User: The target is a STAS domain-containing protein from a Deltaproteobacteria bacterium, and the binder is an 86-residue minibinder.

Target sequence: MAANFRISTRKDADGIHLRLQGDFDGSSAYELLNVLKSRCRGISRVFIHTGRLRSVHPFGLGVFGSNLDFLKNRAVRVVYCGRHAAEISPGVRP

Starting binder: MSKKEKKFIKRAEKFIEKNPEIFEDNIKDAESMKELLKLLLKVYKALVKGDMSQILKILEKYPPNIRKLALKIMSELYPKIKKDNQ

Folding the sequences together gives this model.
Amino acid sequence: MAANFRISTRKDADGIHLRLQGDFDGSSAYELLNVLKSRCRGISRVFIHTGRLRSVHPFGLGVFGSNLDFLKNRAVRVVYCGRHAAEISPGVRP
Amino acid sequence: MSKKEKKFIKRAEKFIEKNPEIFEDNIKDAESMKELLKLLLKVYKALVKGDMSQILKILEKYPPNIRKLALKIMSELYPKIKKDNQ
Repeated sequence: MAANFRISTRKDADGIHLRLQGDFDGSSAYELLNVLKSRCRGISRVFIHTGRLRSVHPFGLGVFGSNLDFLKNRAVRVVYCGRHAAEISPGVRP
Repeated sequence: MSKKEKKFIKRAEKFIEKNPEIFEDNIKDAESMKELLKLLLKVYKALVKGDMSQILKILEKYPPNIRKLALKIMSELYPKIKKDNQ
């Protein structure tokens, strides 16, 4: 269960950094989407750091990857970093 | 309900029963359980059709605590759902 899931936010000169910790399931994906929608308005770059994730659930990948259309209308680049970056990046999941 | 839908509902009921912390905050009586199971079935149908974007649209009609609960339950049941629908 994703009770241990956390998103730590830090802003610097490069943009906003979101550090994911714990288990990435459907609820985790929903929380990350909400952070992207609400806290990253007016930001040109968002860095999603996946290195502290303990696990990645297939349903979480589906929820996240299928609900990113809102980014099409924003001038924001989302950069995925760390051990799970390839799994979570939407480039594999249209 | 179809046979696969009934199987999914029974699994969802068992999962909720095995995790009593769910009952303390969100599911206090049979009517609340019935409403949650109706929601889960809607999400299940969208999942089986491959319409993952529809899942969040369905959930937007419900309070945040119910959305998170449904997503946790679906995350746990997803491997069996995929197996049953292959």

Where do they meet?

Expert: The site is mostly helical, with target Y30, F59 and V63 offering nonpolar surface. Binder L47 in helix 3, M52 and I55 in helix 4, and L71, M74 and Y78 in helix 5 surround target F59, while binder L56, R67 and L71 meet target Y30. All structures and outcomes here are a model's predictions, plausible but unconfirmed by measurement.

User: Each step changes the parent, the best binder so far. What does S75K/E76M do to the strength of the complex?

Expert: In helix 5, binder S75 rests against target D25 and hydrogen-bonds to the target G26 backbone, while binder E76 grazes target H57. The pair is predicted to weaken the complex greatly, and no reliable pose emerges. Lysine may not fit where serine approaches the backbone, though neither change is tested alone.

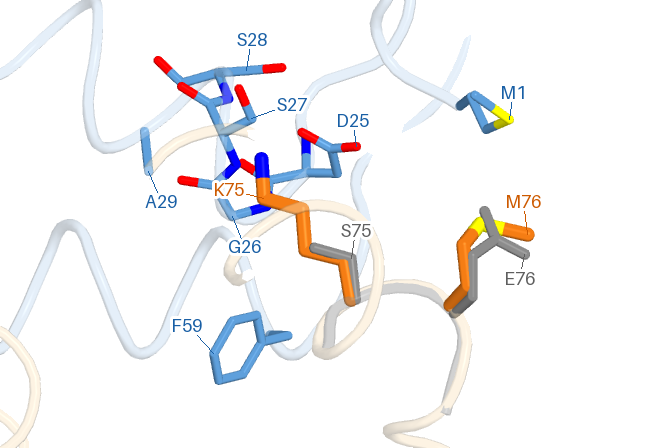
S75K/E76M overlaid on the parent's pose near target D25 and G26, with old side chains gray, new ones orange and target residues blue. Only one of the repeated predictions is pictured each time, with dashes for its possible hydrogen bonds; the discussion ignores those that don't recur across predictions.

User: Summarise the binding consequence of L56E/Y78R.

Expert: Binder L56 contacts target Y30, V63 and N67, and binder Y78 covers target P58 and F59. Predicted binding is sharply reduced. The model cannot place this variant with confidence, plausibly because both changes bring charge onto largely nonpolar surface.

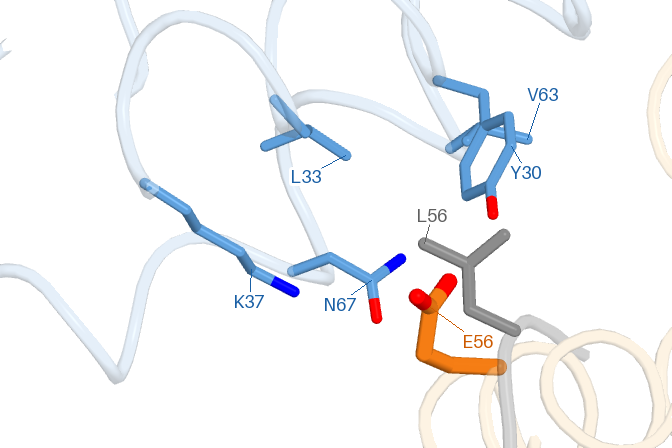
L56E overlaid on the parent's pose near target Y30, V63 and N67.

User: Should M52Q/L56V go into the affinity-maturation round?

Expert: Binder M52 spans target F59, G62, V63 and S66, and binder L56 also reaches target V63. No; the pair is expected to undermine binding. Neither new residue reaches target V63, and binder positions 47 and 52 lose target F59. A backbone hydrogen bond between binder Q52 and target N67 appears, as does contact between binder L59 and target Y30, but these apparently cannot replace the lost packing.

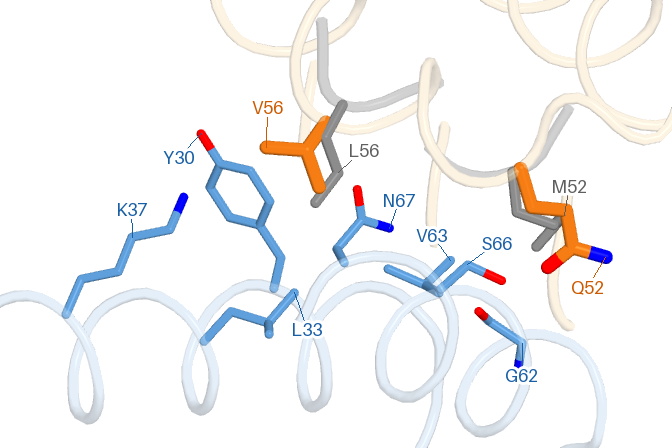
M52Q/L56V with target Y30, G62, V63 and N67.

User: How does K68Q/K72Y/S75H affect the strength of the complex?

Expert: Binder K68 skims target S27, binder K72 skims target M1, A2 and D25, and binder S75 bonds to target G26. The modelled complex is much weaker, with no dependable pose. A ring at binder position 75 may crowd the target backbone, but the other changes could contribute.

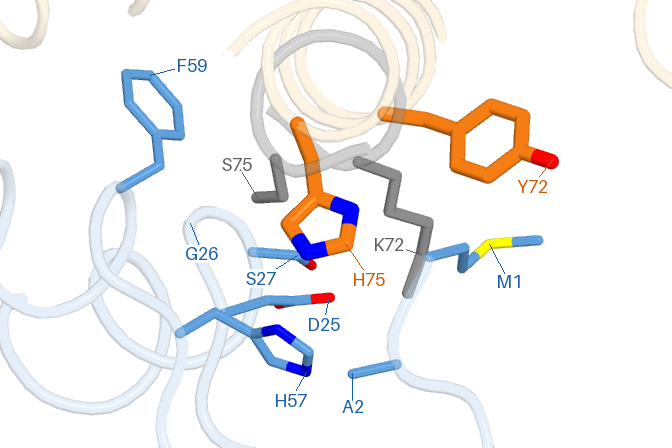
S75H and K72Y with target M1, D25 and G26.

User: What is the consequence of S53K/R67K for binding?

Expert: Binder S53, in helix 4, only brushes target S66 and N67. Binder R67, in helix 5, lies against target Y30 and hydrogen-bonds to it. Predicted binding is enhanced, and this variant becomes the parent. Binder K53 leans on target S66 and forms a salt bridge with target D69. Binder K67 keeps both interactions with target Y30, although binder L56 loses that ring. The new charge pair is the likeliest source of the gain, since lysine can reach a carboxylate beyond serine's range.

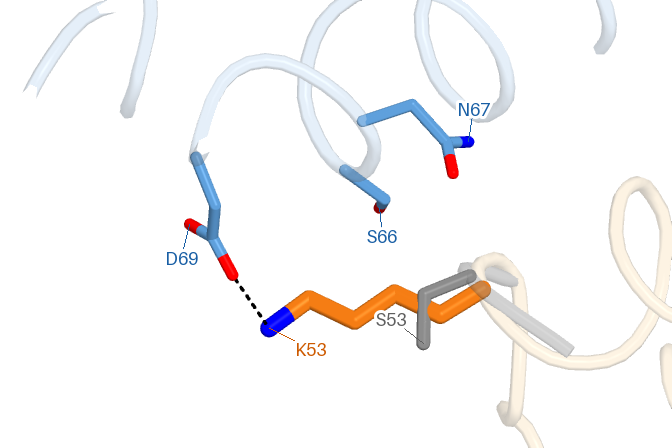
S53K with target S66, N67 and D69.

User: Does M52H/S75F/Y78I belong in affinity maturation?

Expert: Binder M52, S75 and Y78 all touch target F59 in this parent. No; the changes are predicted to undermine binding severely. The binder sits differently, with its H52 hydrogen-bonded to target H57, its F75 against target Y30, L33, V63 and N67, and its I78 against target G26, S27, Y30 and V63. The original fit probably cannot accommodate these shapes together.

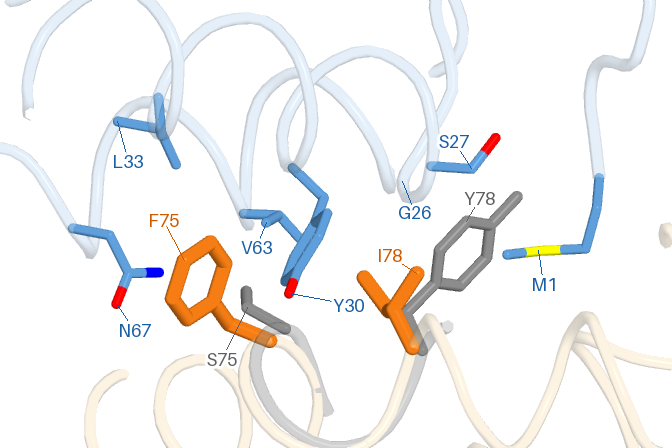
S75F and Y78I, with the parent overlaid on the variant's pose, near target G26, Y30 and V63.

User: What does I55V/L56T do to the complex?

Expert: In helix 4, binder I55 meets target F59, and binder L56 meets target V63 and N67. The computed complex is far weaker. Binder V55 hardly reaches target F59, and binder T56 hydrogen-bonds to target N67 but loses target V63. Shorter side chains seem to leave gaps that one polar bond cannot offset.

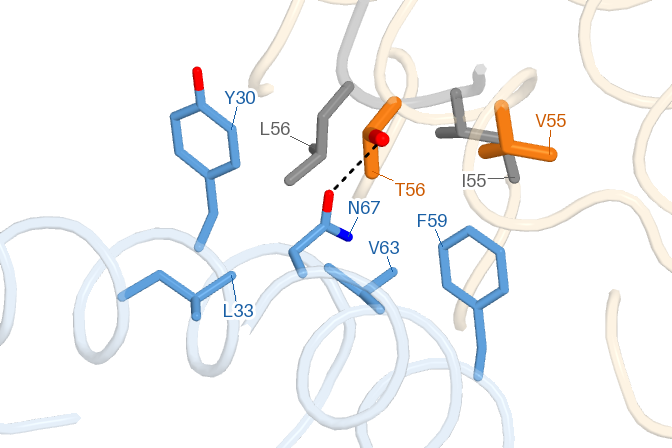
I55V/L56T with target F59, V63 and N67.

User: Sum up the effect of F15M/Y78R on binding.

Expert: Binder F15, in helix 1, contacts target M1, and binder Y78 lies over target P58 and F59. Expected binding is greatly reduced. Binder M15 makes no lasting contact, and binder R78 merely grazes target H57. Both variants containing Y78R fare badly, suggesting that the aromatic cover matters, though replacing binder F15 might also disturb the fold.

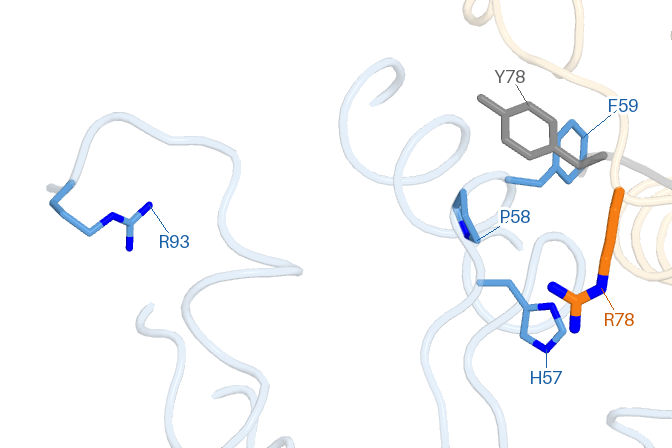
Y78R with target H57, P58 and F59.

User: Should L69E/L71Q/S75A go forward?

Expert: Binder L69 brushes target M1, binder L71 nestles among target G26, S27, Y30 and F59, and binder S75 bonds to target G26. No; predicted binding falls steeply, and the pose is uncertain. Glutamine brings a polar group between aromatic rings, and alanine lacks serine's hydroxyl; either could contribute.

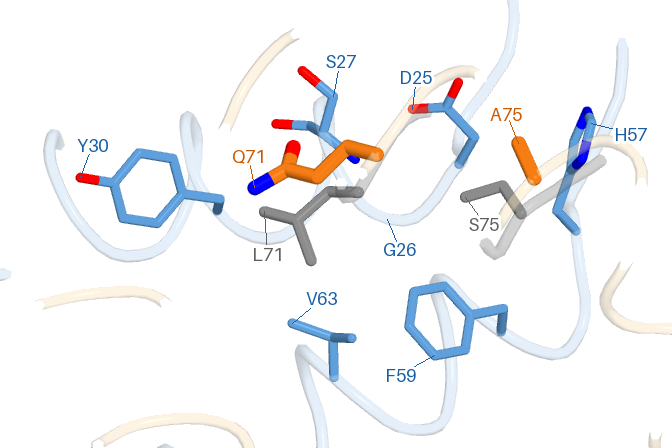
L71Q and S75A overlaid on the parent's pose near target G26, Y30 and F59.

User: What happens to the strength of the complex with K6R/I22E/K67R?

Expert: Binder K6, in helix 1, has no stable target contact; binder I22, in helix 2, touches target M1; and binder K67 bonds to target Y30. The complex is predicted to strengthen, making this the parent. Binder R6 remains unengaged, and binder E22 scarcely reaches target M1. The restored binder R67 keeps the bond and packing with target Y30, and binder L56 regains that ring. Arginine may organise this patch better, but its effect cannot be separated from the other changes.

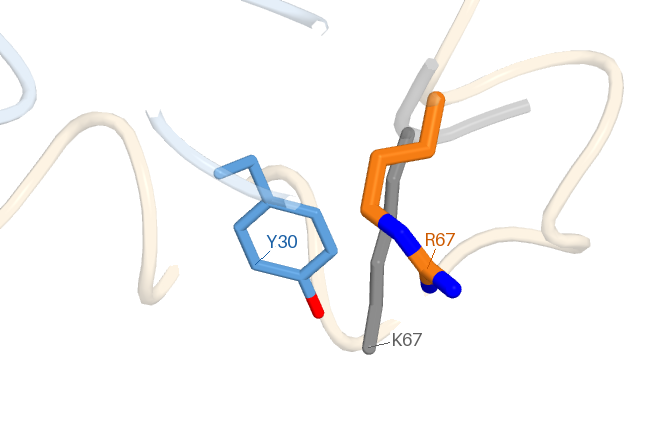
K67R with target Y30.

User: Summarise what L71H/K82Y means for binding.

Expert: Binder L71 sits between target Y30 and F59, while binder K82, further along helix 5, has no consistent partner. Modelled binding is much reduced, and no trustworthy pose is found. A flat, more polar histidine probably suits that space less well than leucine.

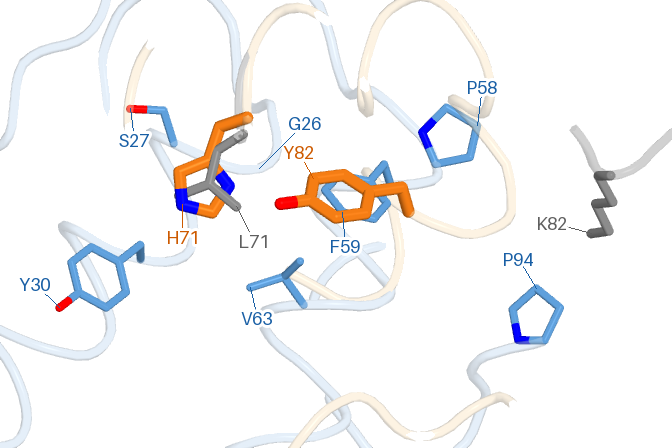
L71H/K82Y overlaid on the parent's pose near target Y30, P58 and F59.

User: Is M52L/K53H/K68N one for the maturation round?

Expert: Binder M52 stretches across target F59, G62, V63 and S66, binder K53 pairs with target D69, and binder K68 skims target A3 and S27. No; it is expected to harm binding greatly. Binder L52 retains only target G62, adding a backbone hydrogen bond with target N67, and binder H53 loses the salt bridge. Binder L47 and L56 lose target F59 and V63 respectively, and the parent's salt bridge from binder K72 to target D25 disappears. Such scattered losses suggest that the interface shifts.

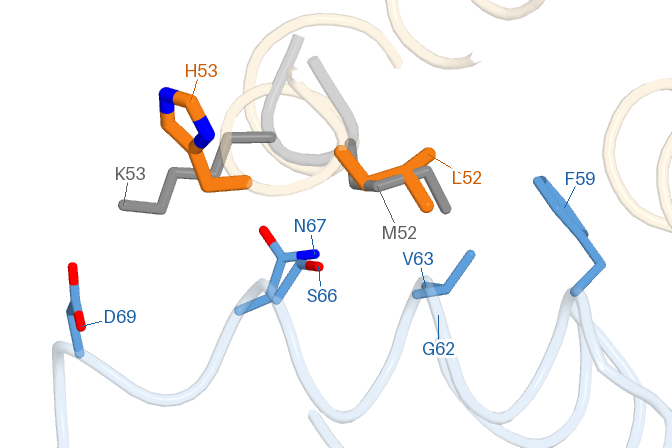
M52L and K53H with target F59, G62, N67 and D69.

User: What does E60V/M74L/K82L do to binding strength?

Expert: Binder E60, in helix 4, grazes target Y30, binder M74 presses on target F59, and binder K82 has no regular contact. Predicted binding is far weaker. Binder V60 now rests on target Y30, binder L74 still meets target F59, and binder L82 stays unengaged. Binder L56 loses target V63, but the contacts do not readily explain so large a drop.

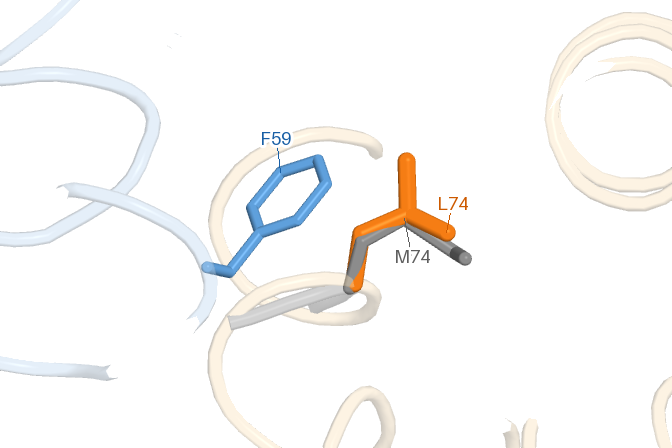
M74L with target F59.

User: And the binding consequence of R67M/K72H?

Expert: Binder R67 hydrogen-bonds to target Y30, and binder K72 touches target M1 while pairing with target D25. Computed binding is reduced. Binder M67 keeps the packing without the hydrogen bond, and binder H72 trades the salt bridge for a hydrogen bond to the target M1 backbone. The original polar interactions appear to be worth more than their replacement.

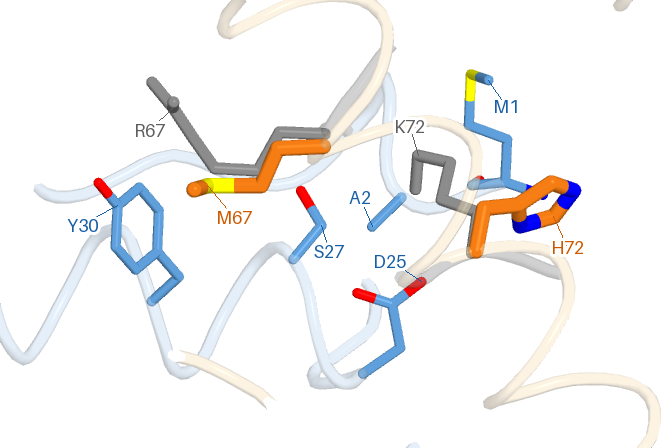
R67M/K72H with target M1, D25 and Y30.

User: Should maturation include M52I/K72N/S75Y?

Expert: Binder M52 covers target F59 and V63, binder K72 pairs with target D25, and binder S75 bonds to target G26. No; predicted binding is far poorer, with no convincing placement. Branching at binder position 52, lost charge at 72 and bulk at 75 could each be responsible.

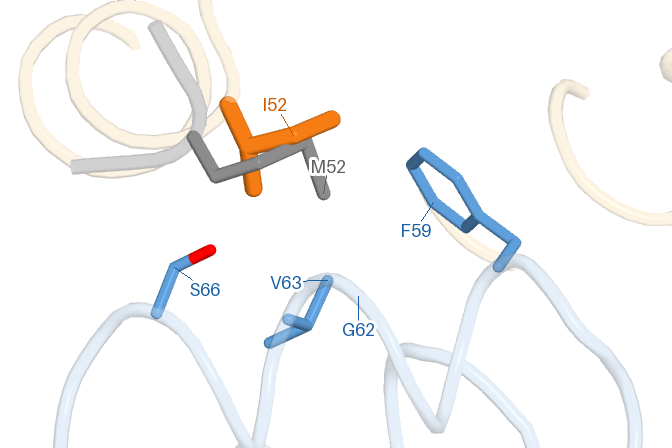
M52I with target F59, G62, V63 and S66.

User: How does E60F/K68N/S75H alter the strength of the complex?

Expert: Binder E60 lightly touches target Y30, binder K68 brushes target A3 and S27, and binder S75 tucks against target D25, G26 and F59. The complex is expected to weaken sharply, and its geometry is unresolved. As with the earlier S75H variant, crowding is a plausible cause.

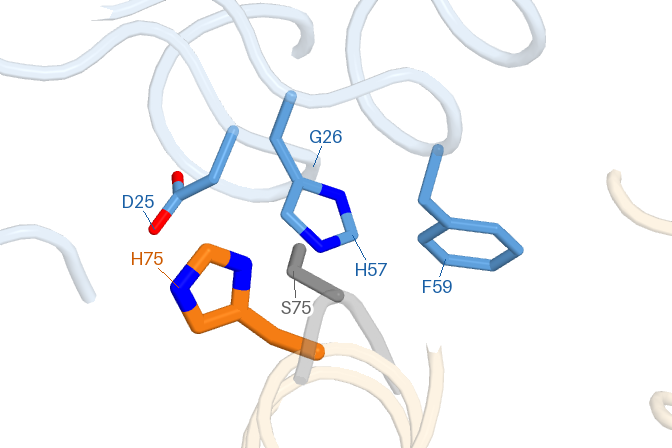
S75H with target D25, G26 and F59.

User: Summarise the binding effect of K68R/L71M/E76Y.

Expert: Binder L71 contacts target G26, S27, Y30 and F59, while binder K68 and E76 only skim the target. Predicted binding is heavily reduced. Binder M71 loses target Y30, binder R68 hardly touches target S27, and binder Y76 finds no steady partner. Binder L56 loses target V63, and the salt bridge to target D25 breaks. New contacts from binder M52 and L59 apparently do not compensate, so leucine's shape at binder position 71 may matter as well as its hydrophobicity.

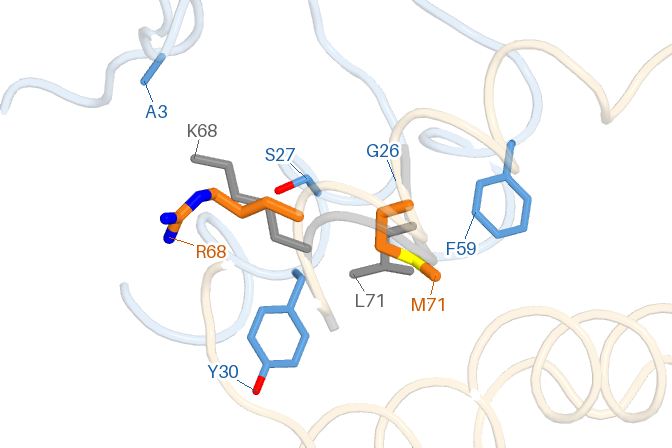
L71M and K68R with target S27, Y30 and F59.

User: Should L56Q/R67M/L71I go into affinity maturation?

Expert: Binder L56, R67 and L71 all lie against target Y30. No; modelled binding suffers badly, and the binder cannot be reliably positioned. Altering polarity, hydrogen bonding and shape together probably dismantles the fit around that ring.

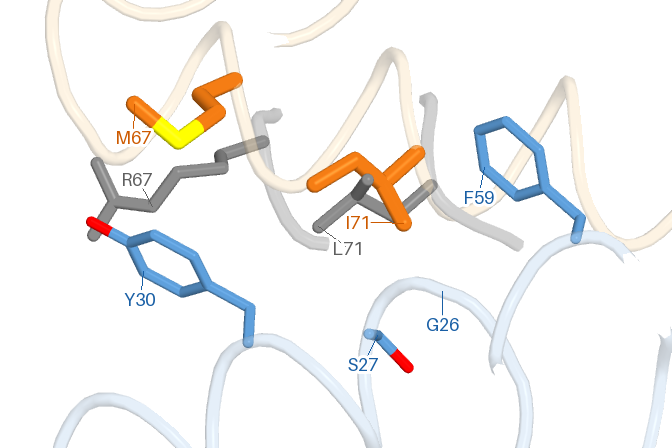
L71I and R67M with target G26, S27, Y30 and F59.

User: Which design comes out best overall?

Expert: The parent made by K6R/I22E/K67R, which has a confidently modelled interface and is predicted to bind better than the start. Because binder position 67 returns to arginine, its net changes are K6R/I22E/S53K.

Final binder: MSKKERKFIKRAEKFIEKNPEEFEDNIKDAESMKELLKLLLKVYKALVKGDMKQILKILEKYPPNIRKLALKIMSELYPKIKKDNQ

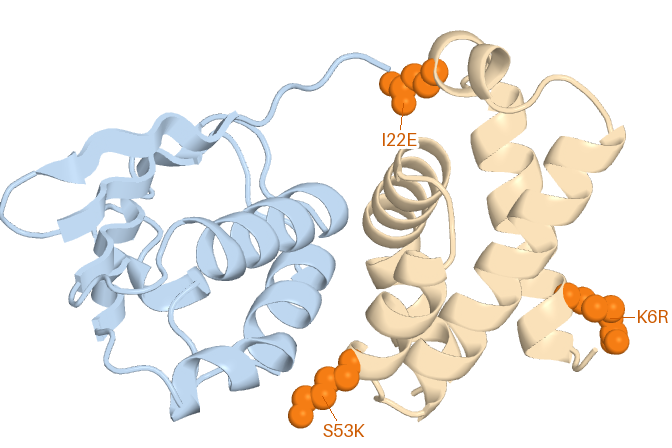
The final complex, with the target pale blue, the binder pale orange and the K6R/I22E/S53K side chains as orange spheres.

User: What does this target want from a binder?

Expert: The predictions favor close nonpolar packing around target F59, supplied by binder L47, M52, I55, L71, M74 and Y78, with binder L56 linking target V63 and Y30. They favor a small hydrogen-bonding serine at binder position 75 beside the target G26 backbone, and arginine at binder position 67 against target Y30. At the edges, they favor lysines at binder positions 53 and 72 to pair with target D69 and D25.

Every step combines changes, so these individual preferences remain inferences. On that basis, the predictions argue against bulk at binder position 75, polar or charged replacements in the nonpolar patch, and shorter side chains at binder positions 55 and 56. Even conservative hydrophobic swaps at binder positions 52, 71 and 74 appear only in variants predicted to bind much more weakly.